# Engineering a nanobody against a Chloroflexota protein

The target is a virulence factor domain-containing protein from Chloroflexota: MTAKYQIIYWRDIPAQVKMKIGRKRSSRPLSARFMAAVDAAAMQAGLTDSDGYMAEWRMGDCQEIPGEPEAFAEALVAQLEADYPGDRLRQMVKQGGWEA

The starting binder is a 118-residue nanobody: QVQLVESGGGLVQAGGSLRLSCVVSGSISRAYIMGWYRQAPGKQRELVAAIFSLGATSYVDSVKGRFTISKDNAKKTVYLQMNSLKPEDTADYFCNLARISPTGEKVWGQGTQVTVSS

This is the structural model for those sequences.
């Protein structure tokens, strides 16, 4: 039985990793700096009401996971933490949550 | 932009070994997950092994202990070392690159055939 993962973004900023294993679902948030960046980007973009903010959530493609799902999710979180250093997130905030 | 070219497939007797290579051309400046999939005739393509750009690896149970995925960043190449091959490993093997991004771009190679004779 394969498991699947999905990364959840606010605009281009990642926020959490969702896992599907059979009928079970779980999610792992990234460190707090990611949601802080989402909040700051939403303020920068003028999306201060609930509807505007909620409309910008995006679900990445659901993809297969080989092997142990929890170990894979842990590795994926570590990869995301390393790939988004603070200056990358600060630039995204200046751009309202978009990159490039 | 990014292209994947597999090589190293062939005919080998059961118990033998092969090393597949997947050469990446083009720019890969951000995080990715690369994987090897295989497809036997009449079957669905299945994920066999994956490697993160930071080096973490994962395998399906049927190949654990026999297959090893690795990479060489300088050569922009990902390998699948296949040991203790069995006839049921016979398949077309495909390299895949999935970017870790909101669009989730995926790139596939053309495949390389592995045939394991008894």
């Amino acid at each position: 039985m394969t498991a699947k993962y999905q990364i959840i973004y606010w605009r281009d900023i990642p926020a959490q990793v969702k896992m599907k294993i059979g009928r079970k679902r779980s999610s792992r948030p990234l460190s707090a700096r990611f949601m802080a960046a989402v909040d700051a980007a939403a303020m920068q973009a003028g999306l201060t009401d609930s509807d505007g903010y909620m409309a910008e959530w995006r679900m990445g493609d659901c993809q297969e996971i080989p092997g142990e799902p929890e170990a894979f999710a842990e590795a994926l979180v570590a990869q995301l933490e390393a790939d988004y250093p603070g200056d990358r997130l600060r630039q995204m905030v200046k751009q309202g949550g978009w990159e490039a | 932009q990014v292209q994947l070219v597999e090589s190293g497939g062939g005919l080998v007797q059961a118990g033998g070994s092969l090393r597949l290579s997947c050469v990446v051309s083009g720019s890969i400046s951000r995080a990715y997950i690369m994987g090897w999939y295989r497809q036997a005739p009449g079957k669905q393509r299945e994920l066999v092994a994956a490697i993160f750009s930071l080096g973490a690896t994962s395998y399906v149970d049927s190949v654990k202990g026999r297959f090893t995925i690795s990479k060489d960043n300088a050569k922009k190449t990902v390998y699948l070392q296949m040991n203790s091959l069995k006839p049921e490993d016979t398949a077309d093997y495909f390299c895949n690159l999935a970017r870790i991004s909101p669009t989730g771009e995926k790139v596939w190679g053309q495949g390389t055939q592995v045939t394991v004779s008894s």

The site spans a helical face of the target (Phe72, Leu76, Gln79, Leu80, Asp83), neighbouring strands (Tyr5, Ile7, Tyr9, Arg58) and a loop running through Asp61 and Pro66. Both chains are numbered sequentially, without an antibody scheme, and all mutations are in the binder. Each variant is compared with the parent, the best design so far. All structures and outcomes are computed predictions rather than measurements.

1. R30W+F52Y changes CDR1's Arg30, close to target Arg88, and CDR2's Phe52, which rests on target Phe72, Ala75, Leu76 and Gln79. Once both are in place, the nanobody is predicted to bind far more loosely, so the parent stays. No reliable complex emerges. Burying a hydroxyl in a largely nonpolar patch may be costly, but the tryptophan could also be responsible.

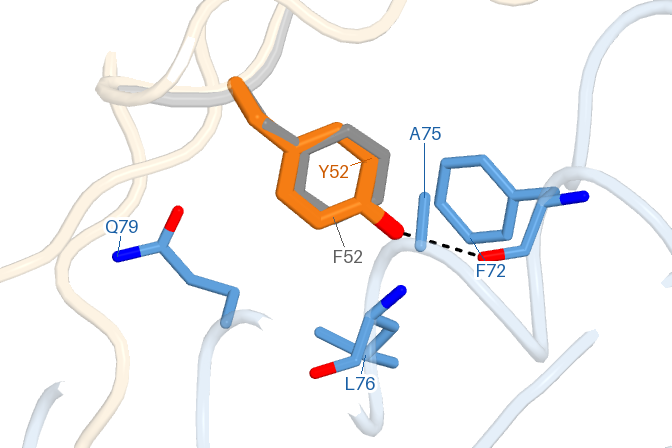
F52Y beside target Phe72, Ala75, Leu76 and Gln79, with the old side chain gray, the new one orange and target residues blue. Each close-up shows one of several predicted models, with close polar atoms joined by dashes; some don't hold up in repeat predictions, and the text doesn't count them.

2. A31S+F52I replaces the same phenylalanine and binder Ala31, which lies against target Gln79 and Asp83. If tested, this variant is expected to come out ahead, and it becomes the parent. Ser31 hydrogen-bonds to both polar neighbours, while Ile52 keeps only target Leu76 and Gln79. The new bonds plausibly outweigh the lost packing.

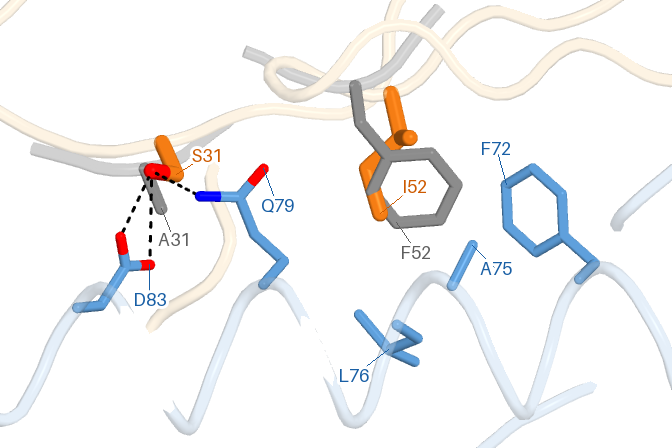
F52I and A31S with target Phe72, Leu76, Gln79 and Asp83.

3. S53L+L54K+T103H alters binder Ser53 and Leu54, both beside target Gln79, and CDR3's Thr103, which grazes target Asp61. With these mutations, the modelled grip is far worse, and the parent stands. Lys54 retains the backbone hydrogen bond to target Gln79, and the other two hardly engage, so the contacts do not explain the drop.

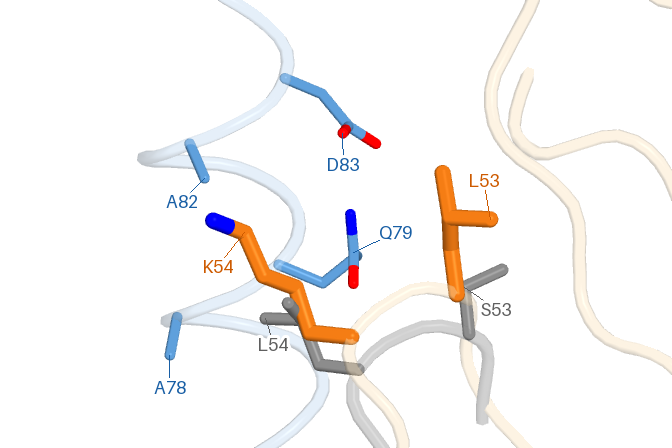
L54K and S53L near target Ala78, Gln79, Ala82 and Asp83.

4. I52R+I100V replaces two isoleucines that both touch target Leu76. Relative to the parent, it is predicted to bind far worse and is discarded. No dependable binding arrangement is found. A charge facing the nonpolar patch is a likely liability, and the shorter valine may add to the loss.

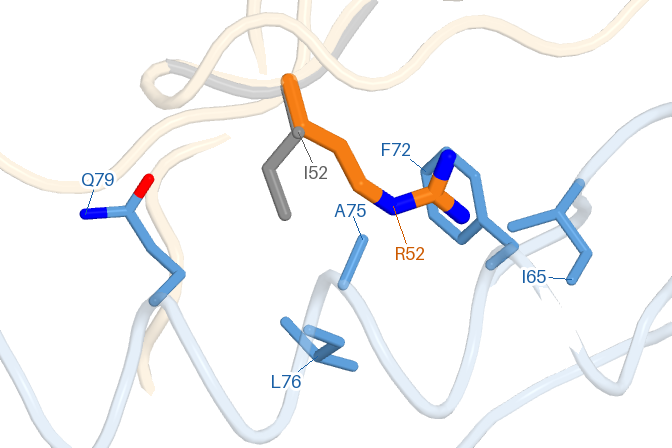
I52R laid onto the earlier design's pose, near target Phe72, Leu76 and Gln79.

5. I52F+I100L+G104S changes those same isoleucines and binder Gly104, which skims target Asp61 and Gln63. In short, the prediction is little change, and the parent remains. Phe52 regains its broad contact, Leu100 reaches target Ile7, Leu76 and Leu80, and Ser104 hydrogen-bonds to the backbone of target Asp61. However, binder Ser31 lets go of target Gln79, perhaps offsetting these gains.

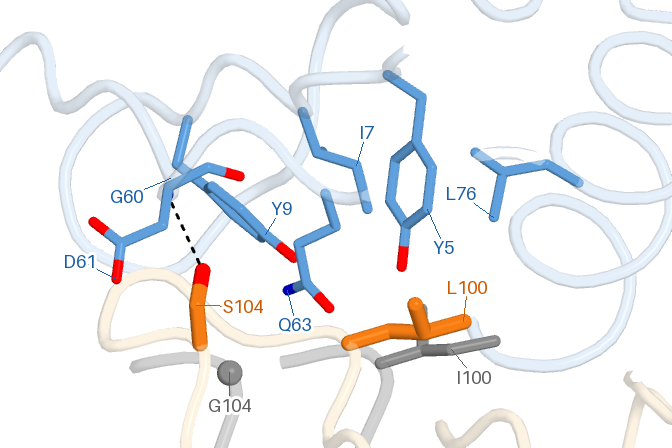
I100L and G104S with target Ile7, Tyr9, Asp61 and Leu76.

6. A50L+P102G alters binder Ala50, against target Pro66, and binder Pro102, against target Tyr9, Asp12 and Arg58. The variant's computed binding underperforms that of the parent, which is kept. Leu50 adds contact with target Phe72, but Gly102 gives up the proline's packing and probably loosens CDR3.

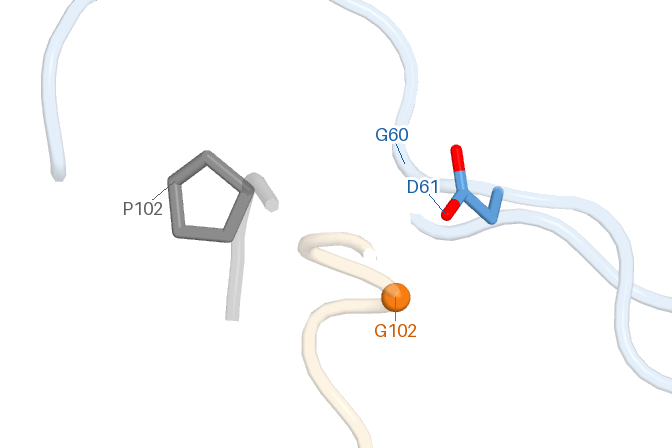
P102G near target Gly60 and Asp61, with the old binder laid onto the new pose.

7. S58A+T103R+K106E replaces binder Ser58, hydrogen-bonded to the backbone of target Pro66, and two residues that brush target Asp61 and Gln63. Once these are in place, the nanobody is expected to bind about as before, so the parent stays. Ala58 trades the hydrogen bond for contact with target Phe72, and Arg103 forms a salt bridge with target Asp12. Gains and losses may cancel.

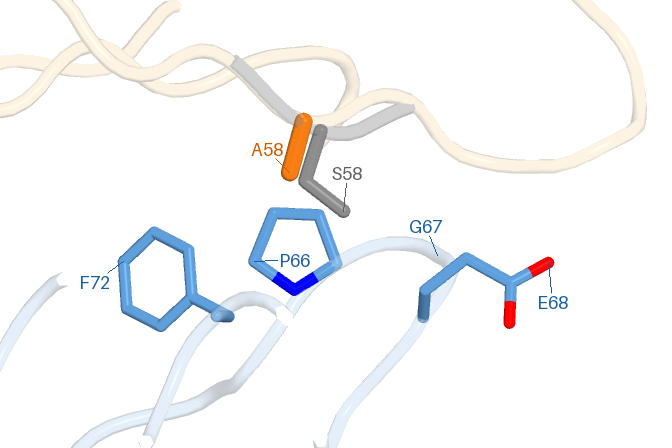
S58A beside target Pro66, Gly67, Glu68 and Phe72.

8. S31V+P102R changes the serine bonded to target Gln79 and Asp83 and the proline seated by target Tyr9 and Arg58. If tested, it is expected to fall far behind the parent, and it is dropped. Val31 cannot make the serine's hydrogen bonds, Arg102 brings like charge near target Arg58, and binder Ser101 loses its backbone bond to target Tyr9. Each could contribute.

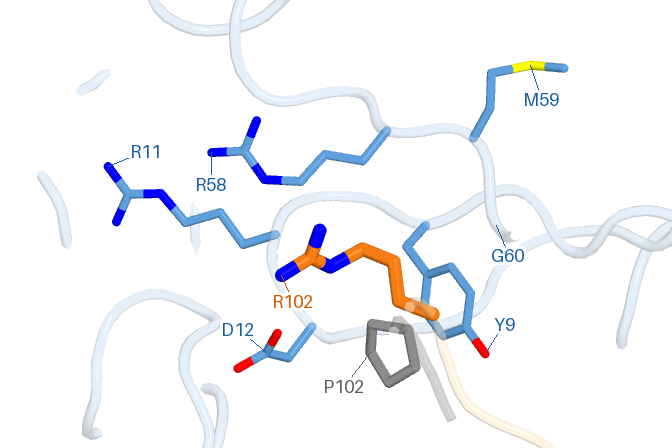
P102R among target Tyr9, Arg11, Asp12 and Arg58.

9. A50D+Y59L+K106H alters the alanine on target Pro66, the tyrosine whose backbone pairs with target Gly67, and the lysine near target Gln63. With these mutations, the predicted grip is far worse, and the parent is retained. The complex cannot be placed with confidence. Burying aspartate against a proline ring is a plausible cause, though it is not tested alone.

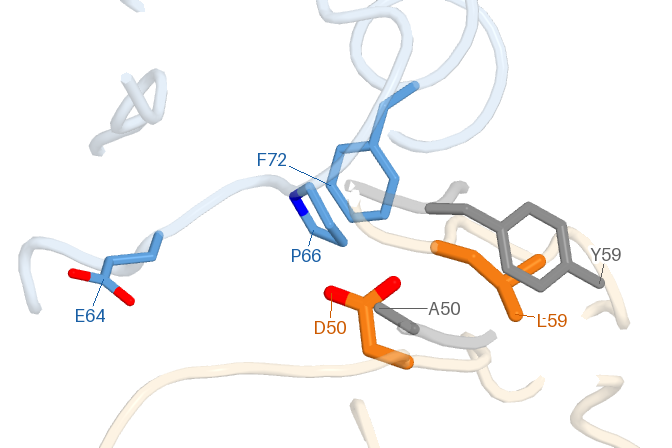
A50D and Y59L near target Glu64, Pro66 and Phe72.

10. A50V+I52F+Y59V changes that same alanine and tyrosine, plus binder Ile52, which meets target Leu76 and Gln79. Relative to the parent, it is predicted to bind better, and all three mutations carry forward. Val50 and Phe52 both reach target Phe72, while Val59 preserves the backbone bond to target Gly67. Valine and phenylalanine may together cover the nonpolar patch more completely.

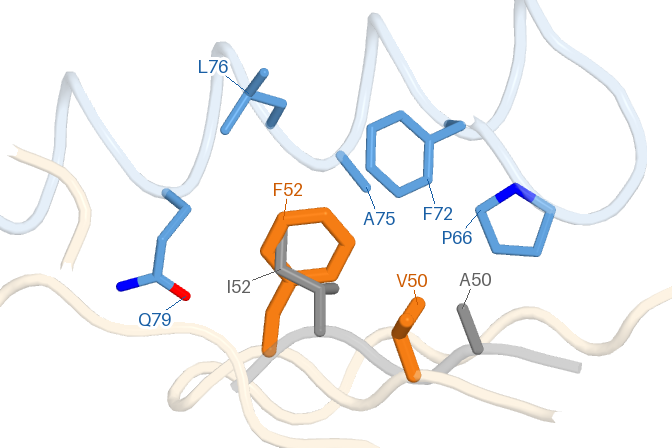
I52F and A50V against target Pro66, Phe72, Ala75 and Leu76.

11. I33R+S53T+L54E replaces binder Ile33, lightly touching target Tyr5 and Leu76, and two CDR2 residues hydrogen-bonded to target Gln79. In short, the prediction is far worse binding, so the parent stays. Arg33 gains hydrogen bonds to target Tyr5 and Gln63, but Thr53 keeps only its backbone bond. Glu54 sits near target Asp83, suggesting repulsion.

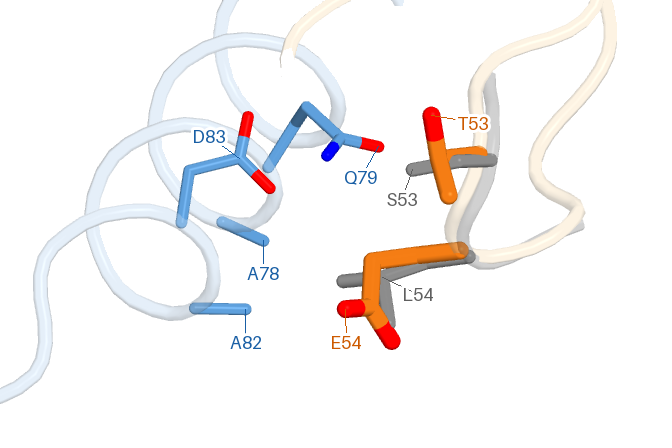
L54E and S53T beside target Gln79, Ala82 and Asp83.

12. S31F+L54F alters binder Ser31, now bonded to target Asp83 and Arg88, and binder Leu54, lying along target Ala78, Gln79 and Ala82. Its modelled binding greatly underperforms the parent's, and it is set aside. Phe31 loses the serine's hydrogen bonds, and Phe54 retains only packing with target Gln79. The rings may be too bulky here.

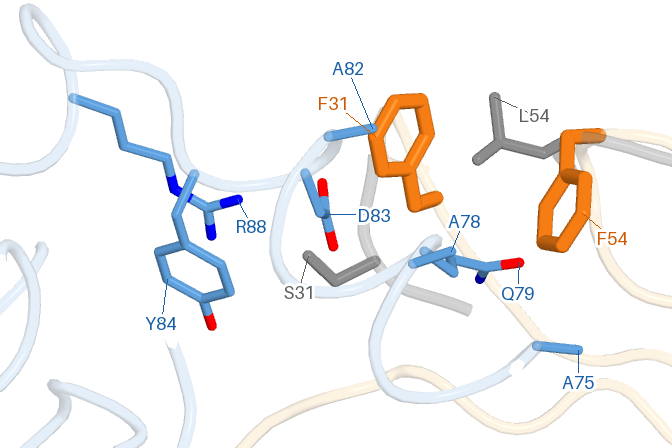
S31F and L54F with target Ala78, Gln79, Ala82, Asp83 and Arg88.

13. A98L+I100L+G104S changes three CDR3 residues: Ala98 has no steady contact, Ile100 skims the area around target Leu76, and Gly104 grazes target Asp61. Once these are in place, the nanobody is predicted to bind more tightly and becomes the parent. Leu98 meets target Gln63, Leu100 nestles against target Ile7, Leu76 and Leu80, and Ser104 bonds to the backbone of target Asp61. Variant 5 includes the latter two mutations without a net gain, so Leu98 or the changed background probably matters.

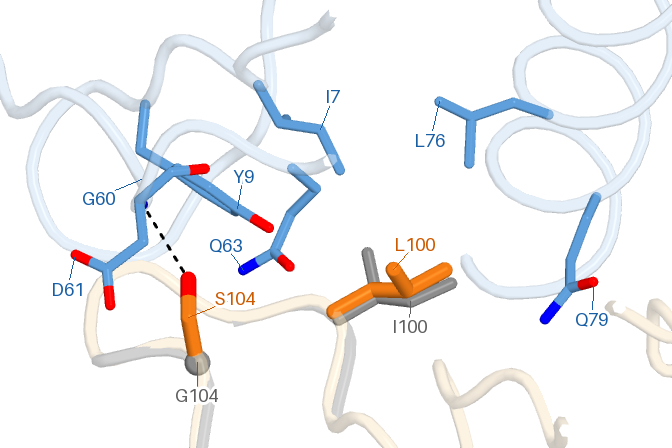
I100L and G104S with target Ile7, Tyr9, Asp61, Gln63 and Leu76.

14. L100T+S101Q replaces binder Leu100, in that nonpolar cluster, and Ser101, both backbone-bonded to target Tyr9. If tested, it is expected to finish far behind the parent, which stands. Thr100 keeps its backbone bond but loses the packing, while Gln101 loses its bond. Threonine is probably too short and polar for this position.

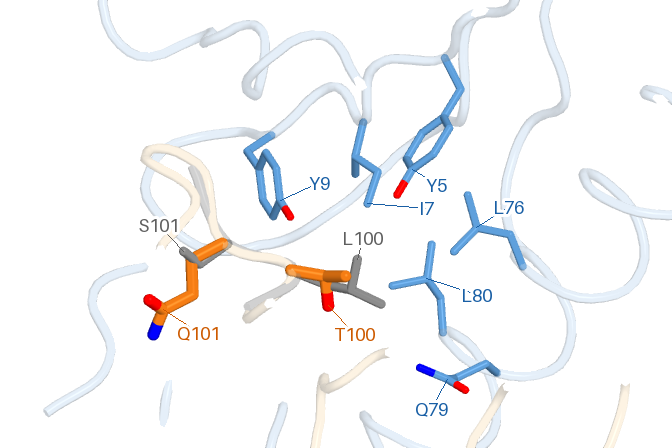
L100T and S101Q near target Ile7, Tyr9, Leu76 and Leu80.

15. S31V+L98P+K106Q alters the serine bonded to target Asp83 and Arg88 and two residues beside target Gln63. With these mutations, the computed grip is far worse, and the parent is kept. No trustworthy complex results. Valine lacks the bonding hydroxyl, and proline may distort the base of CDR3.

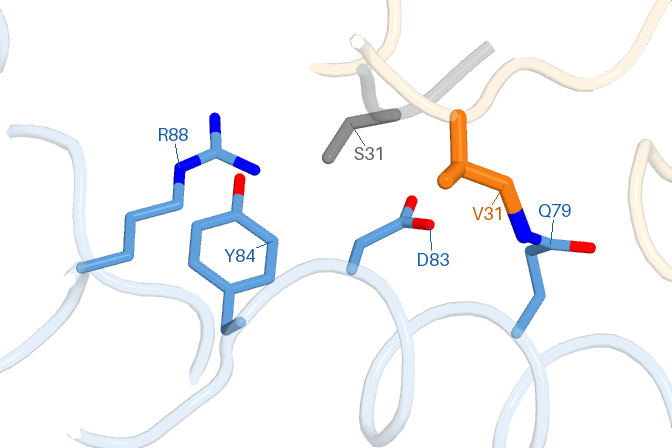
S31V beside target Gln79, Asp83, Tyr84 and Arg88.

16. I33N+S58V changes binder Ile33, now brushing target Tyr5 and Gln79, and binder Ser58, resting on target Pro66. Relative to the parent, it is predicted to bind far worse and is not kept. Asn33 bonds to target Asp83 and Val58 reaches target Phe72, but binder Ser31 and Tyr32 lose bonds to target Arg88 and Gln79, respectively. The new contacts may come at the cost of displacing CDR1.

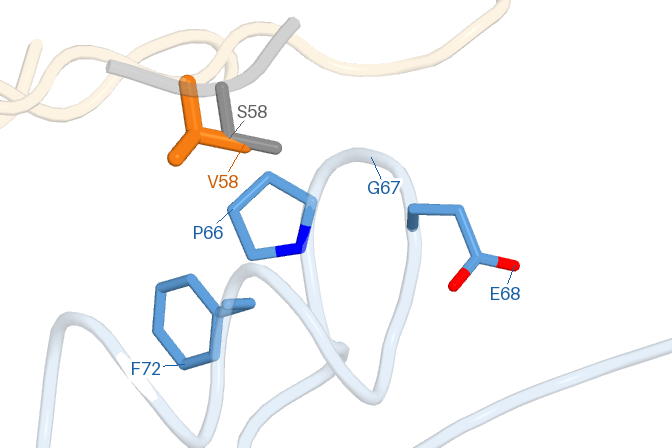
S58V beside target Pro66, Gly67, Glu68 and Phe72.

The best design is variant 13, which carries A31S+A50V+Y59V+A98L+I100L+G104S relative to the start. Its interface is confidently modelled, and its predicted binding is far better than the starting nanobody's.

Its sequence is: QVQLVESGGGLVQAGGSLRLSCVVSGSISRSYIMGWYRQAPGKQRELVAVIFSLGATSVVDSVKGRFTISKDNAKKTVYLQMNSLKPEDTADYFCNLLRLSPTSEKVWGQGTQVTVSS

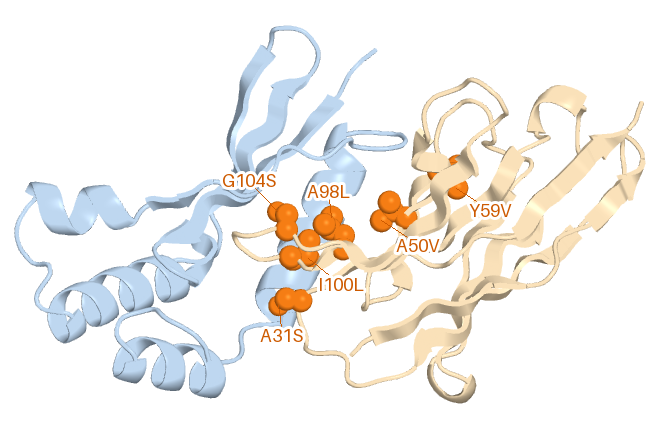
The final complex, with the target pale blue, the binder pale orange and side chains that differ from the start as orange spheres.

Against this target, the predictions favor a nonpolar core. Binder Val50 and Phe52 cover the target surface from Pro66 to Phe72 and Leu76, binder Leu100 fits against target Ile7, Leu76 and Leu80, and binder Pro102 rests on target Tyr9 and Arg58. Binder Leu98 extends the packing to target Gln63.

Around that core, they favor small hydrogen-bonding side chains: serines at binder positions 31, 53 and 104, facing target Asp83, Gln79 and Asp61. Binder position 59 bonds through its backbone and accepts tyrosine or valine, while position 54 fares best with leucine.

Because every variant combines mutations, these preferences remain inferences. The predictions argue against charge at binder positions 50 and 52, like charges beside target Asp83 or Arg58, nonpolar replacements for binder Ser31, and smaller residues in place of binder Leu100 or Pro102.